The binder covers a patch of strands and loops on a cupin 2 conserved barrel domain-containing protein from Acytosteliales. Aromatic side chains lie among acidic ones on this surface.

Target sequence: MNKRGVIEYSNVGNLLDNVPVVKTDGDEVFESLFDKQGIKIERIVSNGQCSPDDFWYDQEQEEWVFLIKGSASLEIKDDKTPTSTRMIDLVPGSYVQIPAHLKHRVAKTDTTQQTIWLALFFPSSKLN

The starting design is a 64-residue minibinder with three helices: QLSPSEIRKIVKIARRLIRAAKANGFGVARQIKYLMRLADNAERNAADSSSFDHLIEQLLEFFQ

Predicted structure:
């Protein structure tokens, strides 16, 4: 069924279209846009969710995350001094490249509007 | 020393555990997606146990 009454092109999308409603007391919503050969691309919609205290991602994939709408803050650990961290504030157009095993967490997401992220995950290049 | 086929069997069990955590409304959907990516990597690289070891370590920390 055609959602917009026009010819749909299966290779064309808009991250600002068909955005699910995410409640502040619910879960973030993830949509897989691509998932082949270890490469993943996801749209993420947040509405105030953040990482639990003391939870740190330590992933094997390289990640690029783009902030499309809204705002958020990431906290990353310094790989030289693990007890020190840096806060990175994200606005629309911001992106962060997160190398494999760089510990990070979502410190906060916008509580006044929904935040839309685009996340890209790649196999770690250190295996090469 | 676990063989690649043994690692893949255990990764199947790990995925079921991760899905069960999601179904209980733990409120950590991003953490669940992260753990699933670790499982995918461990399965893909089963010939080298280091990715599997990392998955197990992260699961133990998540479920403590």
């Amino acid at each position: 069924m055609n959602k917009r009454g026009v010819i749909e092109y299966s290779n064309v999308g808009n991250l600002l279209d068909n955005v699910p409603v995410v409640k502040t007391d619910g879960d973030e919503v993830f949509e897989s846009l691509f998932d082949k050969q270890g490469i993943k691309i996801e749209r993420i919609v947040s509405n105030g969710q953040c990482s639990p205290d003391d939870f740190w991602y330590d992933q094997e994939q390289e990640e690029w995350v783009f902030l499309i709408k809204g705002s958020a803050s990431l906290e990353i650990k310094d790989d030289k001094t693990p007890t020190s961290t840096r806060m990175i504030d994200l606005v629309p157009g911001s992106y962060v490249q997160i190398p494999a095993h760089l510990k990070h967490r979502v410190a906060k997401t916008d509580t006044t509007q929904q935040t839309i992220w685009l996340a890209l995950f790649f196999p770690s290049s250190k295996l090469n | 020393q676990l063989s690649p086929s043994e690692i893949r069997k255990i990764v199947k069990i790990a995925r079921r555990l991760i899905r069960a955590a999601k179904a209980n409304g733990f409120g950590v959907a991003r953490q669940i997606k992260y753990l699933m990516r670790l499982a995918d990597n461990a399965e893909r690289n089963a010939a080298d146990s280091s990715s599997f070891d990392h998955l197990i370590e992260q699961l133990l920390e998540f479920f403590q």

All structures and binding effects here come from computation, not experiment. Each variant makes one replacement in the template, the best design so far.

## Proline at 49

What follows from S to P at position 49, early in the binder's third helix?

Result: The variant is superior by the score and becomes the template. Neither residue makes steady contact with the target, and binder R30 loses its packing on target W117. The contacts do not explain the gain, though proline may steady the start of the helix.

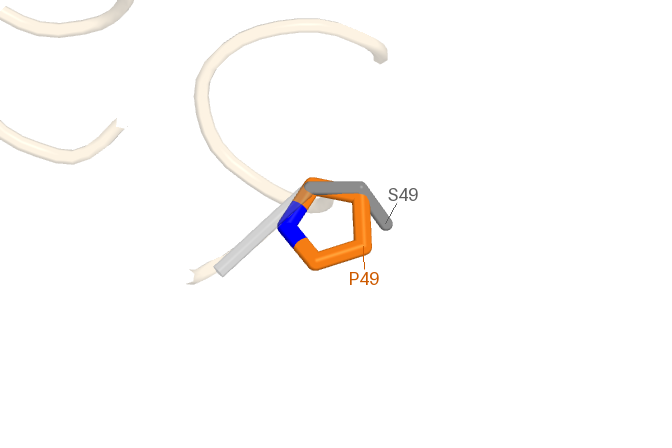
S to P at position 49, with no target residue near enough to draw; throughout, old side chains are gray, new ones orange and target residues blue. Each close-up shows one of several predicted models, with close polar atoms joined by dashes; the discussion ignores those that don't recur across predictions.

## Tyrosine at 37

How does R to Y at position 37, in the second helix, fare?

Result: It is predicted to be very harmful. The arginine lies against target F121, while the variant finds no reliable placement. A rigid, neutral ring may be a poor substitute for a flexible cation near this acidic surface.

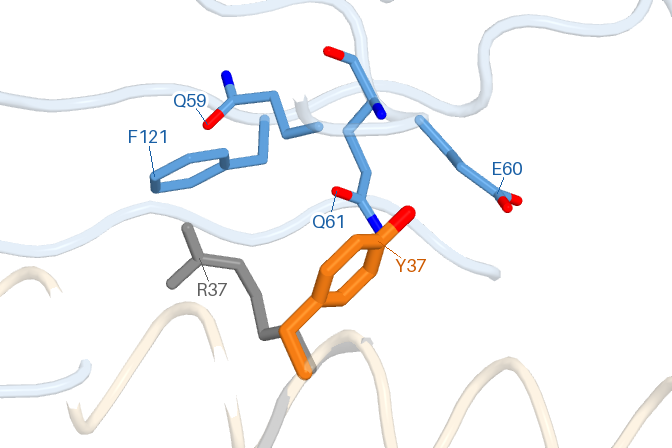
R to Y at position 37, overlaid on the template's pose, with target Q59, E60, Q61 and F121.

## Leucine at 62

What about F to L at position 62, in the third helix?

Result: The replacement is predicted to be harmless, and the template stays. Phenylalanine rests on target F55 and leucine has no lasting contact, so this aromatic pairing seems dispensable.

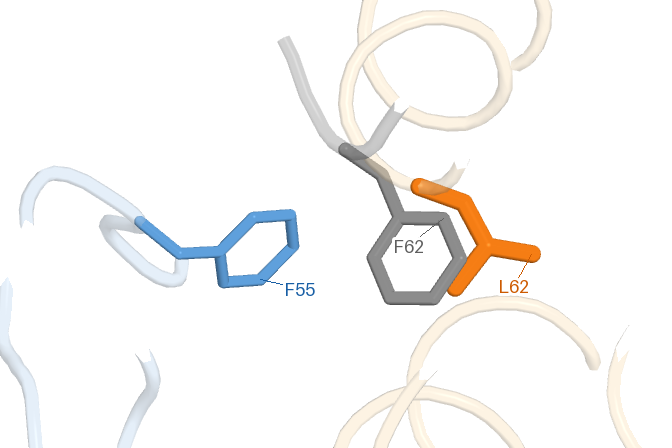
F to L at position 62, with target F55.

## Isoleucine at 34

What does Y to I at position 34, in the second helix, do?

Result: This variant is far inferior by the score. Tyrosine packs against target F55, Y57, D58 and Q59 and hydrogen-bonds to the D58 backbone. With isoleucine the complex is uncertain, perhaps because a short, branched side chain cannot cover that stretch of loop.

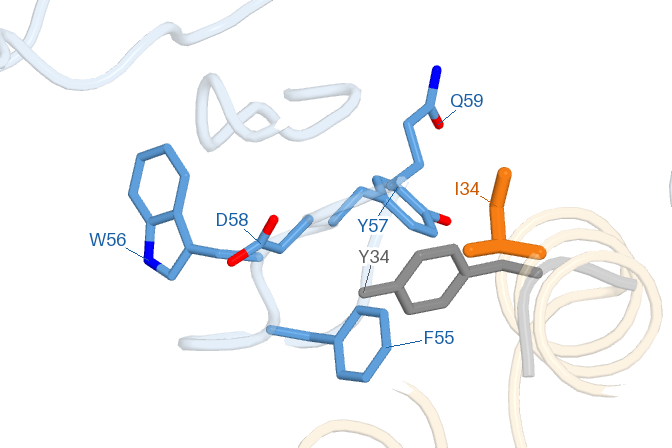
Y to I at position 34, with target F55 through Q59.

## Proline at 51

How does the third helix respond to S to P at position 51?

Result: The prediction is a very harmful effect. Serine donates a hydrogen bond to target E60, and the variant has no dependable pose. Proline cannot donate that bond and, further into the helix than position 49, may also distort it.

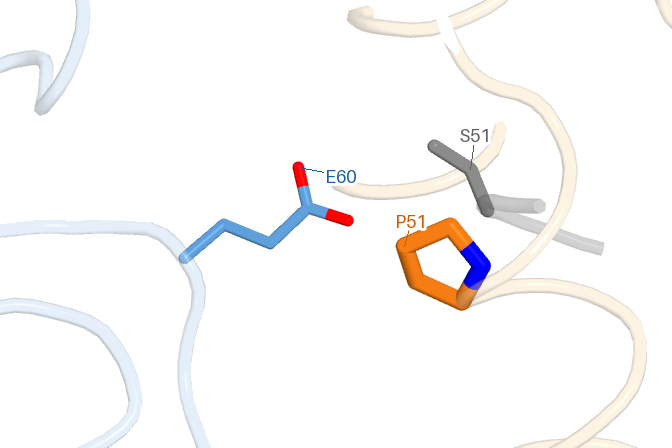
S to P at position 51, overlaid on the template's pose, with target E60.

## Glutamate at 27

What happens with G to E at position 27, in the loop before the second helix?

Result: By the score, the variant is far inferior. The glycine backbone hydrogen-bonds to target D27, whereas glutamate holds no steady contact, and binder N41 also stops packing on target E60. The loop may need glycine's flexibility, or the new charge may be repelled.

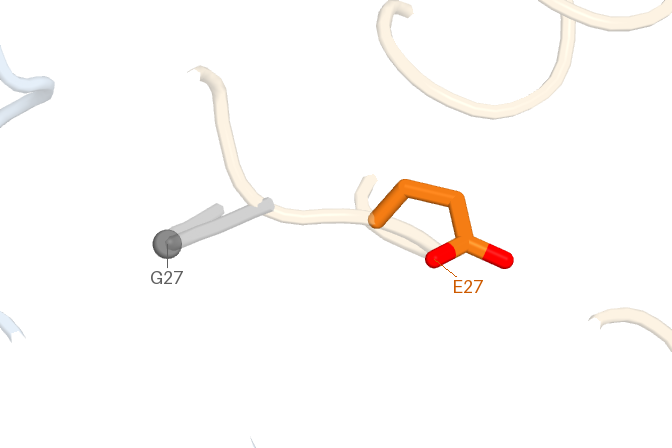
G to E at position 27, with no target residue near enough to draw.

## Arginine at 34

What comes of Y to R at position 34?

Result: It is predicted to be very harmful. No convincing pose replaces the one in which tyrosine packs along the target's F55 to Q59 loop. Length and a charge complementary to target D58 apparently cannot stand in for a ring.

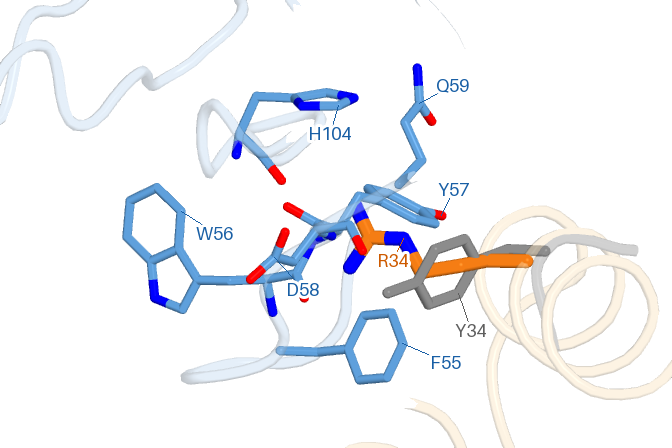
Y to R at position 34, overlaid on the template's pose, with target F55 through Q59 and H104.

## Phenylalanine at 38

Where does L to F at position 38, in the second helix, lead?

Result: The variant is far inferior by the score. Leucine only grazes target D58, yet phenylalanine leaves the binder's placement in doubt. The contacts say little about why; the ring may crowd the loop or the binder's own helices.

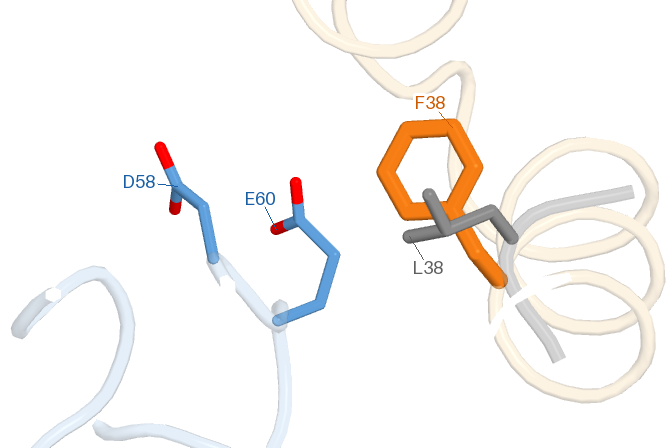
L to F at position 38, with target D58 and E60.

## Glycine at 29

What is the effect of A to G at position 29, early in the second helix?

Result: The score is about level, so alanine stays. Glycine gives up packing on target D27 and F30 but keeps the backbone hydrogen bond to D27. Binder R30 gains packing on target E28 and a hydrogen bond to Y57 while leaving I44. The methyl group seems to matter little.

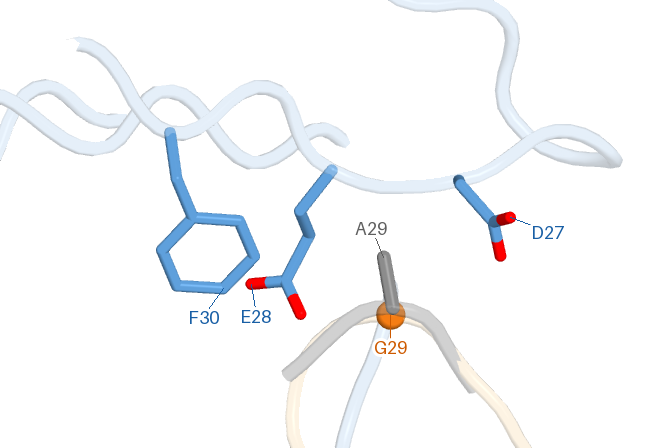
A to G at position 29, with target D27, E28 and F30.

## Phenylalanine at 34

How does Y to F at position 34 compare?

Result: It is predicted to be harmless, though the template keeps tyrosine. Phenylalanine packs on the same four target residues without the hydrogen bond to D58, and binder R30 loses touch with target I44. Set beside isoleucine and arginine, this suggests that the ring matters and the hydroxyl is optional.

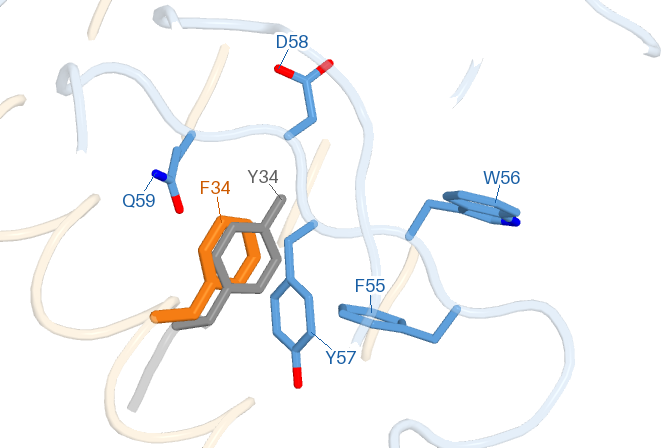
Y to F at position 34, with target F55 through Q59.

## Alanine at 26

What does F to A at position 26, in the binder's first loop, bring?

Result: The score hardly moves, and the template stands. Both residues merely brush target D25 and D27, so this ring probably adds little to the interface.

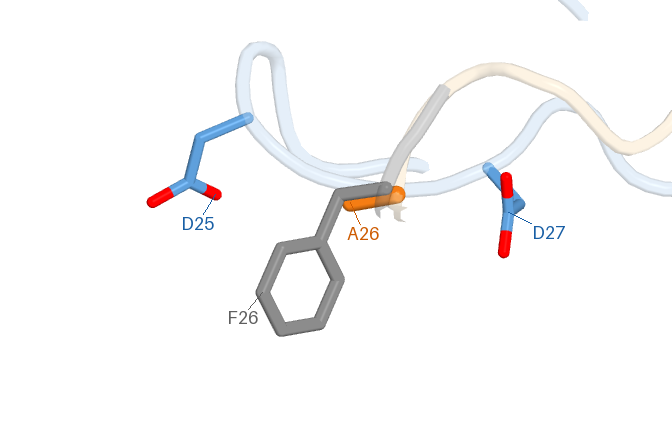
F to A at position 26, with target D25 and D27.

## Leucine at 20

And A to L at position 20, in the first helix?

Result: The prediction is a harmless change, which is not carried forward. Neither side chain consistently reaches the target, which likely explains the indifference.

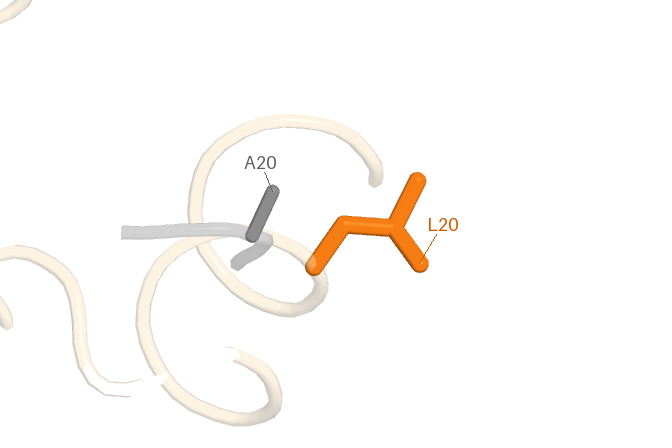
A to L at position 20, with no target residue near enough to draw.

## Glycine at 41

What follows from N to G at position 41, in the second helix?

Result: Variant and template score about alike, and asparagine remains. It packs against target E60 and hydrogen-bonds to it, while glycine does neither. Those contacts appear to be worth little.

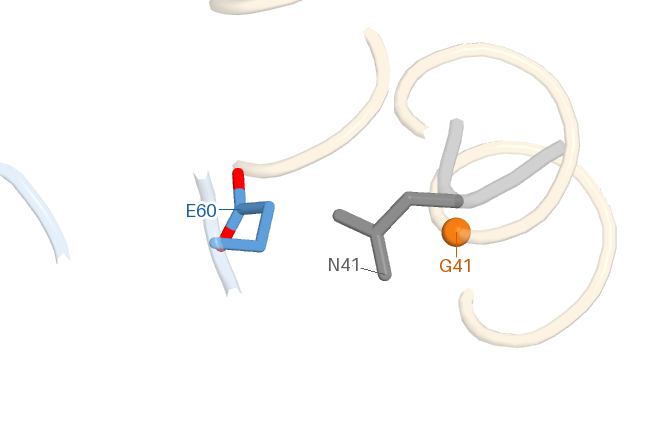
N to G at position 41, with target E60.

## Asparagine at 30

How does R to N at position 30, in the second helix, turn out?

Result: It is predicted to be very harmful. Arginine forms a salt bridge with target E28 and packs against target F30, I44, Y57 and V106. The variant has no trustworthy pose, plausibly because asparagine lacks both the reach and the charge.

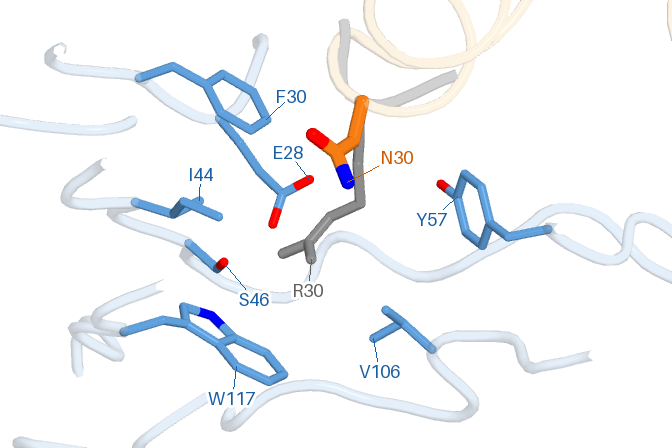
R to N at position 30, overlaid on the template's pose, with target E28, F30, I44, S46, Y57, V106 and W117.

## Glutamate at 29

What does A to E at position 29 do?

Result: This replacement is predicted to be harmless, and the template is unchanged. Glutamate still packs on target D27 and F30, but the backbone hydrogen bond goes and its charge sits near that of D27. As with glycine, the position seems forgiving.

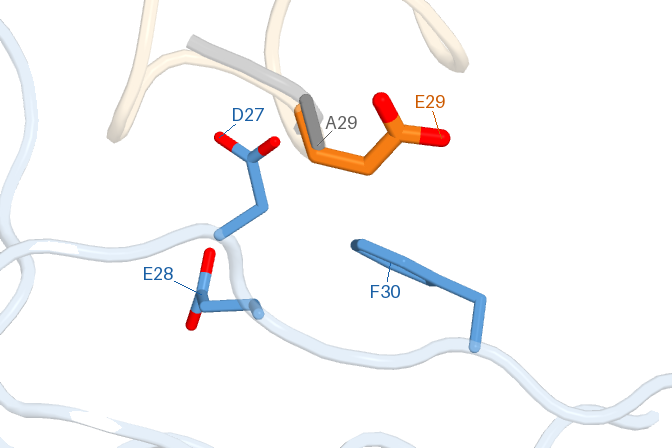
A to E at position 29, with target D27, E28 and F30.

## Phenylalanine at 41

What happens with N to F at position 41?

Result: The variant is far superior by the score and becomes the template. Phenylalanine gives up the hydrogen bond to target E60 but packs on both E60 and Q61, perhaps lying flat against their aliphatic portions. Binder A29 stops packing on target D27, and binder R30 rearranges as it did with glycine at 29. That rearrangement brought no gain there, so the ring is the likelier cause.

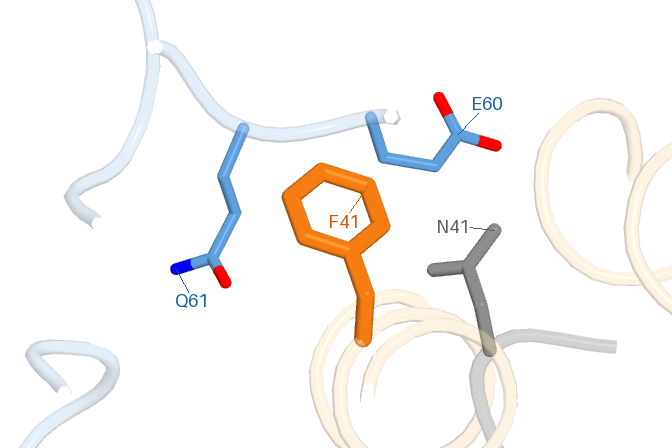
N to F at position 41, with target E60 and Q61.

## Leucine at 41

How does F to L at position 41 fare?

Result: Against the new template, it is far inferior by the score. The packing on target E60 and Q61 gives way to an uncertain complex, so hydrophobicity alone seems insufficient. Since even glycine is tolerated in place of asparagine, leucine's branched shape may itself fit badly.

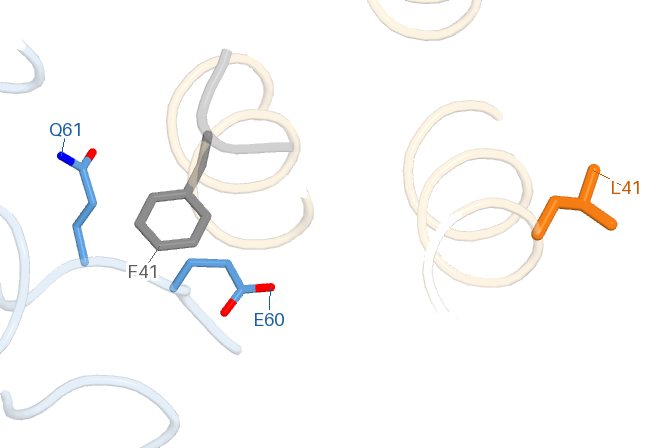
F to L at position 41, overlaid on the template's pose, with target E60 and Q61.

## What the target wants

The best design carries S to P at position 49 and N to F at position 41. It is far superior to the start by the score, with a confidently predicted interface.

Final sequence: QLSPSEIRKIVKIARRLIRAAKANGFGVARQIKYLMRLADFAERNAADPSSFDHLIEQLLEFFQ

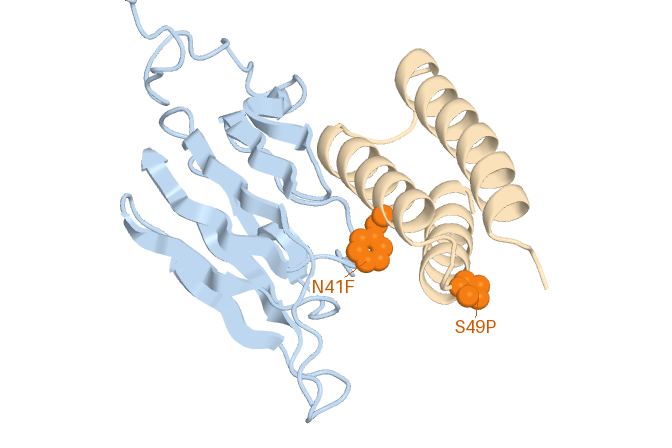
The final complex, with the target pale blue, the binder pale orange and side chains that differ from the start as orange spheres.

The predictions favor an interface carried by the binder's second helix. Position 30 suits arginine, which pairs with target E28 and lies against target F30, Y57 and V106. Position 37 also suits arginine, which in the final design packs on target K40 and F121, forms a salt bridge with E42 and hydrogen-bonds to Q59. The target's F55 to Q61 loop favors two aromatic rings: tyrosine or phenylalanine at binder position 34, and phenylalanine at 41.

The predictions also favor keeping binder G27, L38 and S51, with proline at 49, while positions 20, 26, 29 and 62 accept the replacements tried. They argue against glutamate at 27, asparagine at 30, isoleucine or arginine at 34, tyrosine at 37, phenylalanine at 38, leucine at 41 and proline at 51.